The site on this bacterial zinc finger CHC2-type domain-containing protein is made mostly of loops. It mixes histidines, prolines and aromatic rings with scattered charges, so an antibody Fv has to satisfy polar groups and cover greasy ones on the same irregular surface.

Target sequence: MIEAPWTDAQVENLNRWQQSGHVHPFTCPNHHDASRVLIAKPDGWHCPGCEYTQTWAHAGMVLGPPPDPFQGLRR

Starting Fv: VH: QVQLQESGGGLVNLGGSMTLSCVASGFTLSDSTLSWVRQTPEKTLELVAAILRGNDRTYYPDTLKGRVTISRDNAKKTLYLQMSSLNFEDTALYYCARRDFDPPYSLYWGQGTTVTVSS VL: DIELTQSPPSLPVSLGDQVSISCRSSQSVEDFFGDEMLHWYLQKPGQSPKLVIYKVSNRDSGVPDRFSGSGSGTDFTLKISRVAAEDLGLYFCSQNVHPIITFGSGTKLEIK

In silico complex, binder last:
């Protein structure tokens, strides 16, 4: 696990993970109608819909999402 | 509380068209991968269409490609399925389903709407 | 697509029996983290499918401990010890590692 603070490159990779449709995003544990998909900032994960934060990330996520194995399925 | 409610089913003529709707509440629609899954009279479950979170890529089984379209309206919290050139094999109970966060990758199923294709 | 071969198609039982349902995948159902995205659903008569077991062996909230899941690779099993009346219905395995979701053909658990 990689504790915050994160570098700008790591933050970019973590947010690429969260925006990728082919992987499961890290989400807020609180139940609310607003988005629960966490946003990476240098000081950690932040919920866009409440005050939840998380200060660690899985080491594999800081490298960005894996390639999309389903590229071209939109036909 | 997550809720999914399908509507728009009913009797439709062979070769006809119809649009199914799924109204969602309790979550942000764009956060989730959403699917239409149908259950045939033989009780077989089949994916009909999927729309991915994040980039809105769509997937259709080869047997349905060209005559079904999945779409969503995030402002209305509604998922749609448009079907055309309906045949008898399209008679089924159609479910809206959400890929759940908790438990991850599991499906949360709506209540279903029945489509019956007749001549 | 990932094909799921489910057996048997029907399980006639007496209440209190122990039963097992098999699901075999045509290929791996592992995600990026190595988690196997093989799930089990129960559809009771007149109802939509409901989650029983997720990721091979994890019971959903409120599912009794007489339900257990096992397996690895391509071979997976749902076991019910001491079948109760509320356990009757149609069981499906499903994989959701892929946006192309696929399902087993179903197993009907019914009183003989």
């Amino acid at each position: 696990m990689i504790e915050a603070p994160w570098t700008d490159a790591q933050v970019e990779n973590l947010n690429r993970w969260q925006q990728s449709g082919h992987v499961h995003p890290f989400t807020c544990p609180n139940h609310h109608d607003a988005s629960r998909v966490l946003i990476a900032k240098p000081d950690g994960w932040h919920c866009p819909g409440c005050e939840y934060t998380q200060t660690w990330a899985h080491a594999g996520m800081v490298l960005g999402p894996p390639p999309d194995p389903f590229q071209g399925l939109r036909r | 509380q997550v809720q999914l409610q399908e509507s728009g089913g009913g009797l439709v003529n062979l070769g006809g068209s119809m649009t199914l709707s799924c109204v969602a509440s309790g979550f942000t629609l764009s956060d989730s991968t959403l699917s239409w899954v149908r259950q045939t009279p033989e009780k077989t479950l089949e994916l009909v269409a999927a729309i991915l979170r994040g980039n809105d890529r769509t997937y259709y089984p080869d047997t349905l490609k060209g005559r079904v379209t999945i779409s969503r309206d995030n402002a209305k919290k509604t998922l749609y399925l448009q079907m055309s050139s309906l045949n008898f094999e399209d008679t089924a109970l159609y479910y809206c389903a959400r890929r759940d966060f908790d438990p991850p990758y599991s499906l949360y199923w709506g209540q279903g709407t029945t489509v019956t294709v007749s001549s | 697509d990932i094909e799921l071969t489910q057996s048997p198609p029907s399980l006639p039982v007496s209440l209190g029996d122990q039963v097992s349902i098999s699901c075999r995948s045509s290929q791996s159902v592992e995600d990026f983290f190595g988690d196997e995205m093989l799930h089990w659903y129960l559809q009771k008569p007149g109802q939509s499918p409901k989650l029983v077991i997720y990721k091979v062996s994890n019971r959903d909230s409120g599912v009794p401990d007489r339900f257990s899941g096992s397996g690895s690779g391509t071979d997976f099993t749902l076991k019910i010890s001491r079948v109760a009346a509320e356990d009757l219905g149609l069981y499906f395995c499903s994989q959701n590692v892929h946006p192309i979701i696929t399902f087993g053909s179903g197993t009907k658990l019914e009183i003989k």

Nobody measured binding here, and every structure and effect described came from a prediction model. Heavy and light chain residues carry the prefixes H: and L:, target residues have none, and numbering is sequential along each chain.

At the start, CDR-H1 met the loop from D33 to V37, CDR-H2 reached the Q18 region and D68, and CDR-H3 lay over H24 and T27. The light chain set L:F32 and L:F33 against W17, with CDR-L3 on F70. Each variant was built on, and compared with, the best design so far, the baseline.

## H:D31E

With H:D31E, the Fv was expected to be a weaker binder. The CDR-H1 aspartate had hydrogen-bonded to S35 and the R36 backbone while resting against S35 and V37. The variant could not be placed reliably, so the glutamate's contacts are unknown. Its extra methylene may have carried the carboxylate past those partners.

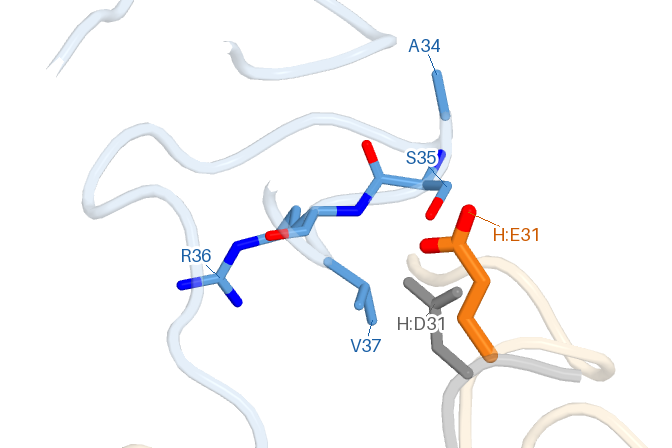
H:D31E laid onto the baseline pose near S35, R36 and V37, with the old side chain gray, the new one orange and target residues blue. Dashes in these pictures mark polar contacts in a single prediction; the text follows the consensus of the predictions, so the two can differ.

## H:R53Q

H:R53Q was expected to make a stronger binder, and it became the baseline. In CDR-H2, the arginine had hydrogen-bonded to the backbone of Q18, S20 and V23. Glutamine kept only the Q18 bond, along with the contact with P25. However, H:N55 now reached the S20 backbone and H:R99 bonded to H24, while H:P104 left that histidine. A smaller, neutral donor perhaps let the neighbouring residues settle better.

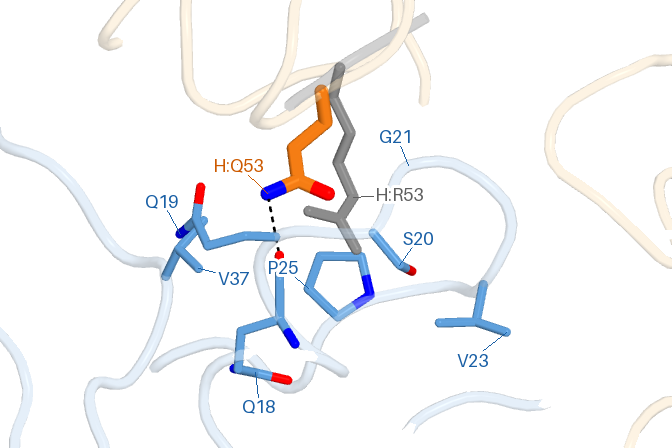
H:R53Q shown with Q18, S20, V23 and P25.

## L:H98Y/L:P99S

The CDR-L3 pair L:H98Y/L:P99S was also expected to be a stronger binder and was carried forward. The tyrosine retained the histidine's contacts with P69 and F70, extended to H22 and V23, and bonded to H24 through its backbone. Where proline had simply leaned on H22, serine added a backbone-to-backbone bond with it and a hydrogen bond to the G21 backbone. Replacing proline frees an amide NH, which plausibly suits this exposed loop, though neither mutation was tried alone.

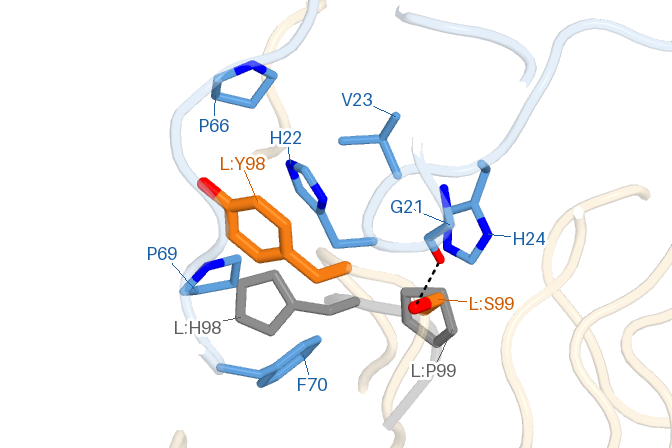
L:H98Y/L:P99S beside G21 to H24, P69 and F70.

## H:T28D/H:D102T/L:F32I

A much weaker binder was expected from H:T28D/H:D102T/L:F32I. In CDR-H1, H:T28 had bonded to the backbone of D33 and S35, which the aspartate only grazed. In CDR-H3, the threonine lost the salt bridge to R36 and the contact with H31. The CDR-L1 isoleucine still touched W17 and added G60. Putting an acid beside D33 and taking one away from R36 both look costly, but their shares cannot be separated.

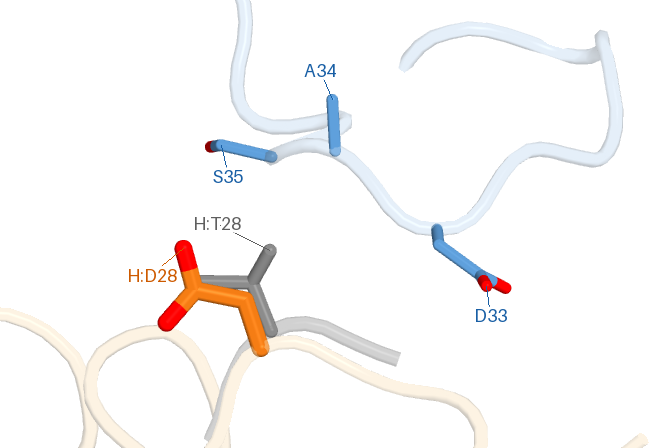
H:T28D next to D33, A34 and S35.

## H:D31Y/H:L52W/H:F101I

H:D31Y/H:L52W/H:F101I was expected to be a far weaker binder. The tyrosine lay along D33, A34 and S35 without the aspartate's hydrogen bonds. In CDR-H2, tryptophan kept the leucine's contact with G21 and bonded to its backbone, but neighbouring H:Q53 lost Q18 and P25. The CDR-H3 isoleucine held T27 and let go of R36. The added bulk may have displaced well-fitted polar groups.

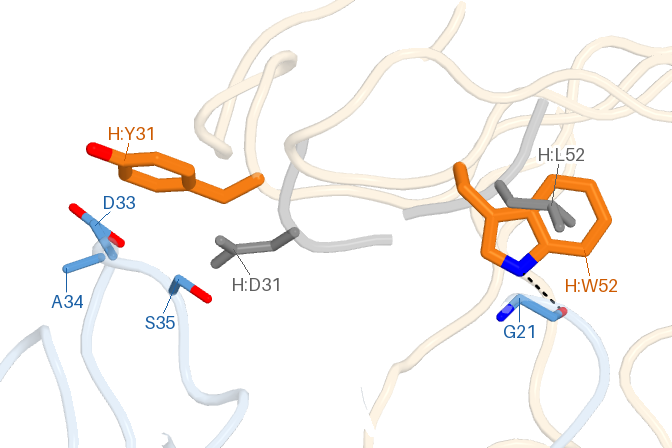
H:D31Y and H:L52W near G21, D33, A34 and S35, with the old binder laid onto the new pose.

## H:L52Y

On its own, H:L52Y gave what was expected to be a weaker binder. The tyrosine went beyond the leucine's contact with G21, touching H22 and hydrogen-bonding to D68. Elsewhere, though, the salt bridge from H:D102 to R36 disappeared, and H:Y59 moved from L73 to F70. Accommodating the ring may have shifted the Fv at a cost greater than the local gain.

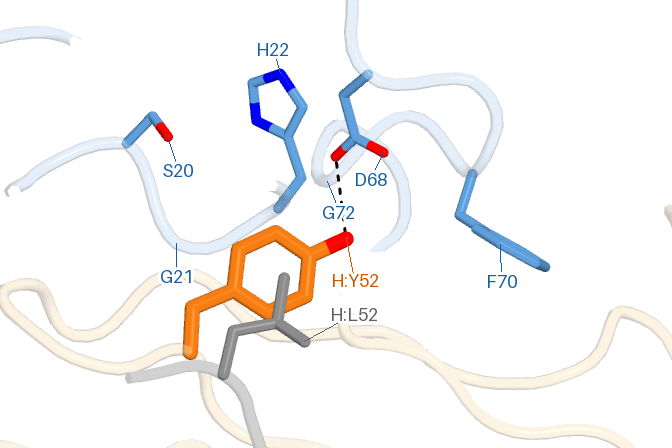
H:L52Y among G21, H22, D68 and F70.

## H:F27L/H:L52I/H:Y59F

The conservative set H:F27L/H:L52I/H:Y59F was expected to be a weaker binder. Position H:27 lost its faint contact with D33, while the isoleucine and phenylalanine stayed on G21 and L73, like their predecessors. H:R57 gained a bond to the S20 backbone, but H:Q53 lost its bond to Q18 and H:D31 slipped off V37. Subtle changes of shape seem to have disturbed the neighbours.

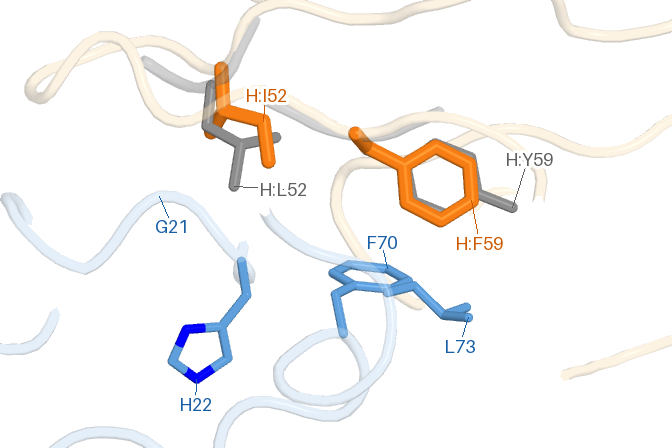
H:L52I and H:Y59F with G21, H22, F70 and L73.

## H:F27Y/H:F101L/L:M37R

H:F27Y/H:F101L/L:M37R was expected to be a stronger binder and took over as the baseline. The CDR-H3 leucine preserved the phenylalanine's contacts with T27 and R36 and added a bond from its own backbone to T27. H:Y27 had no lasting contact, and L:R37 in CDR-L1 only brushed H24, as the methionine had. H:R57 also picked up the S20 backbone. Leucine may have let CDR-H3 approach more closely, but the gain belongs to the set as a whole.

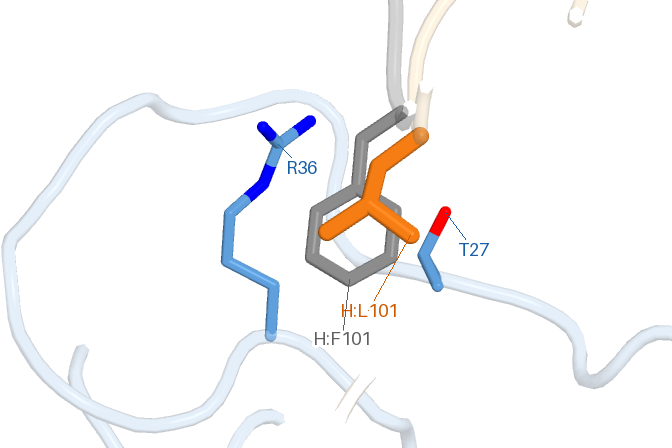
H:F101L against T27 and R36.

## H:Y59Q/H:D100E/L:I100D

The expectation for H:Y59Q/H:D100E/L:I100D was a weaker binder. In CDR-H2, H:Y59 had only skimmed F70, and glutamine was just as marginal there and at D68. The CDR-H3 glutamate grazed H24, where the aspartate had made no stable contact. In CDR-L3, L:D100 remained against F70, replacing hydrocarbon with a charge. H24 lost its hydrogen bonds to H:R99 and the backbones of L:N96 and L:Y98, which may have contributed.

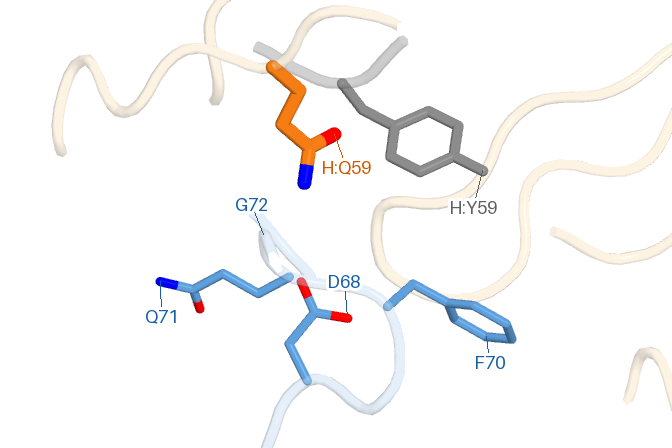
H:Y59Q near D68, F70 and G72.

## L:I100D

Taken alone, L:I100D was expected to be a much weaker binder. Both side chains touched F70, and the only other change was a new backbone bond between H:T28 and D33, so the contact pattern does not account for the drop. Chemistry suggests a reason: a carboxylate pressed against a phenyl ring gives up water and gets little in return.

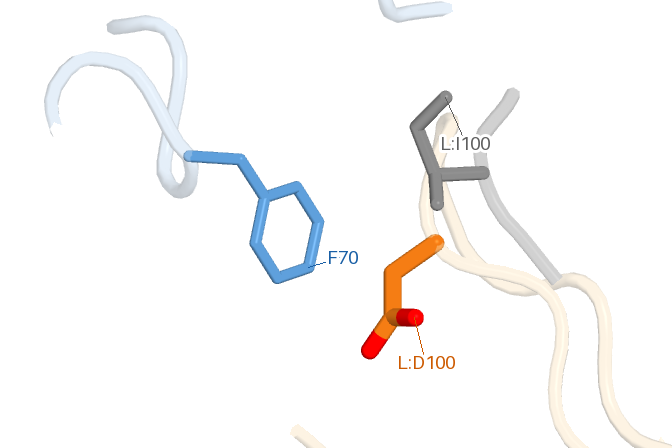
L:I100D beside F70.

## H:Y59Q/L:I100D

H:Y59Q/L:I100D was likewise expected to be a weaker binder than the baseline. The glutamine moved to R74 and the aspartate stayed on F70. L:R37 gained a hydrogen bond to H24, but CDR-L3 lost the bonds from L:Y98 to H24 and from L:S99 to G21. The drop was smaller than with L:I100D alone, for no reason evident in the contacts.

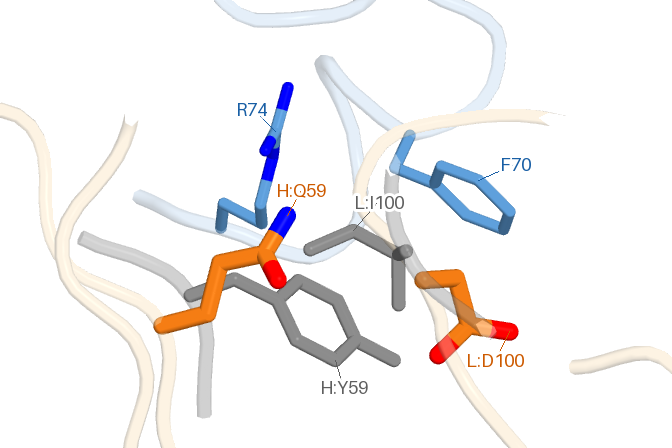
H:Y59Q/L:I100D with F70 and R74.

## H:Y27F/H:Y59Q/L:I100D

Restoring the original phenylalanine in H:Y27F/H:Y59Q/L:I100D still left what was expected to be a weaker binder. H:F27 brushed D33 again, the glutamine now lay against G72, and L:D100 faced F70. The same CDR-L3 bonds were lost, along with the one from H:R99 to H24. The glutamine's changing partners suggest that it had no settled site.

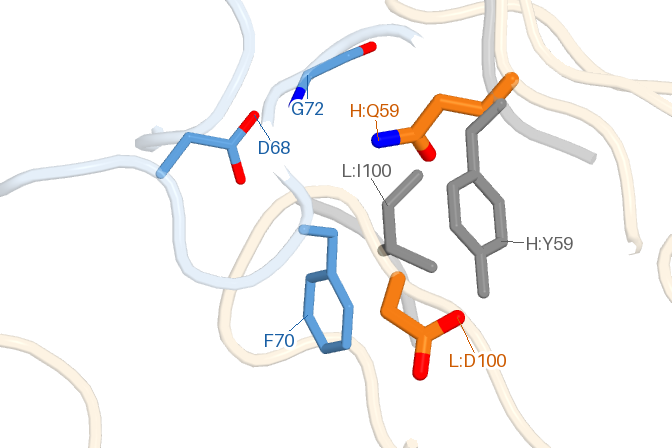
H:Y59Q and L:I100D near D68, F70 and G72.

## H:R99D/H:D100E/L:I100D

The acidic combination H:R99D/H:D100E/L:I100D was expected to be a weaker binder. In CDR-H3, the arginine had both covered H24 and bonded to it, whereas the aspartate made no lasting contact and H:E100 only grazed it. L:D100 stayed on F70, L:Y98 lost H22 and its bond to H24, and H:L101 left R36. The short acid probably could not span the arginine's distance, although L:I100D confounds the comparison.

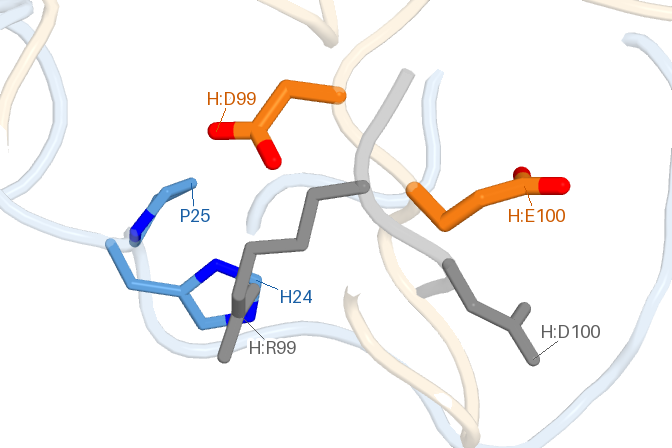
H:R99D and H:D100E by H24 and P25.

## L:I100P

A far weaker binder was expected with L:I100P. Proline still touched F70, but the backbones of L:N96 and L:Y98 lost their bonds to H24, and L:Y98 came away from H22. Since proline is nonpolar, being greasy was apparently not enough. Its ring may have constrained CDR-L3 in a shape less suited to the histidine loop.

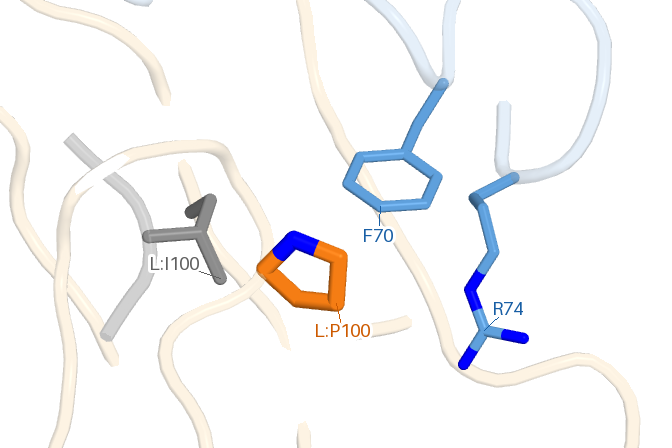
L:I100P with F70 and R74.

## H:R99L/L:R37I/L:S99H

H:R99L/L:R37I/L:S99H was expected to be about as strong a binder as the baseline, which stayed in place. The leucine lay against H24 without the arginine's hydrogen bond, and L:I37 lost even the faint contact there. L:H99 spread across G21 to H24, keeping the bond to the G21 backbone and trading the H22 backbone bond for one to V23. H:L52, H:R57 and L:N96 lost contacts while H:T28, H:Y105 and L:I100 gained some, so the changes may have cancelled.

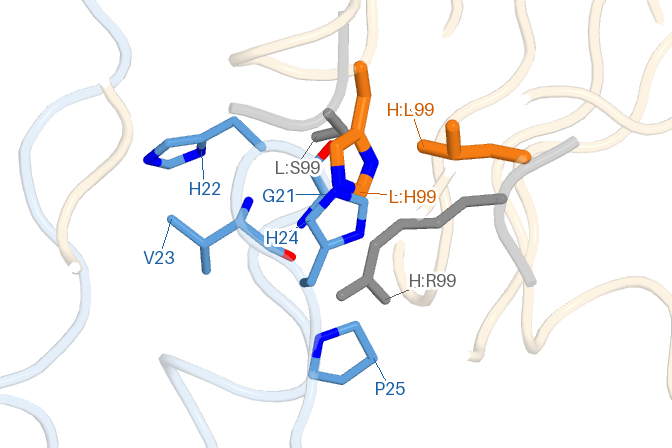
L:S99H and H:R99L along G21 to P25.

## H:R99D/L:I100D

H:R99D/L:I100D was expected to be a weaker binder. H:D99 scarcely reached H24, and L:D100 again sat on F70. Although L:R37 bonded to H24, L:Y98 lost its own bond there and L:S99 withdrew from H22. The loss was milder than with L:I100D alone, so it cannot be pinned on removing the arginine.

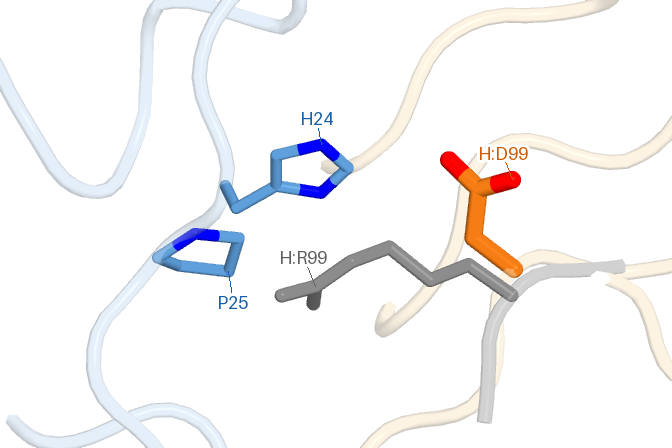
H:R99D near H24 and P25.

## The best design and the target's preferences

The best design carried H:F27Y/H:R53Q/H:F101L and L:M37R/L:H98Y/L:P99S. It was expected to be a much stronger binder than the starting Fv, with moderate confidence in the modelled interface.

Final Fv: VH: QVQLQESGGGLVNLGGSMTLSCVASGYTLSDSTLSWVRQTPEKTLELVAAILQGNDRTYYPDTLKGRVTISRDNAKKTLYLQMSSLNFEDTALYYCARRDLDPPYSLYWGQGTTVTVSS VL: DIELTQSPPSLPVSLGDQVSISCRSSQSVEDFFGDERLHWYLQKPGQSPKLVIYKVSNRDSGVPDRFSGSGSGTDFTLKISRVAAEDLGLYFCSQNVYSIITFGSGTKLEIK

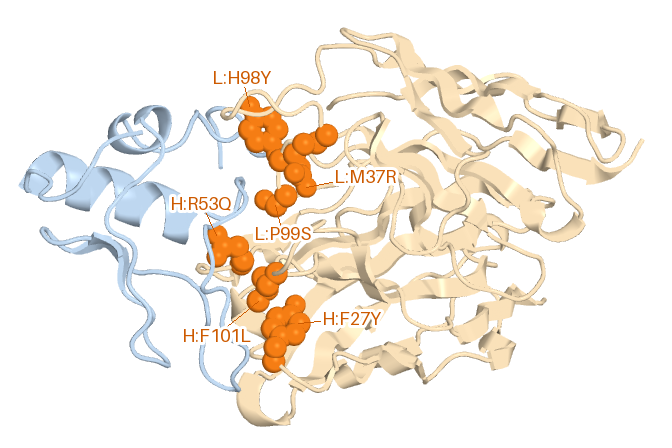
The whole final complex, with the target pale blue, the binder pale orange and side chains that differ from the start as orange spheres.

The predictions favor a binder that hydrogen-bonds to the exposed backbone from Q18 to H22 and closes around H24. That meant glutamine at H:53, supported by H:N55 and H:R57, the latter also paired with D68. In CDR-L3 it meant tyrosine at L:98 beside a polar residue at L:99, with isoleucine at L:100 against F70. H:R99 met H24, though leucine was tolerated there alongside other mutations.

Along the loop from T27 to V37, the favored designs kept a hydroxyl at H:28, short acids at H:31 and H:102 around S35 and R36, and leucine at H:101. Leucine at H:52 covered G21, and the rings of L:F32 and L:F33 covered W17.

The predictions argue most clearly against aspartate or proline at L:100, a longer acid at H:31 and tyrosine at H:52. Extra contacts at a mutated residue were no guarantee of improvement, particularly when polar bonds elsewhere were lost.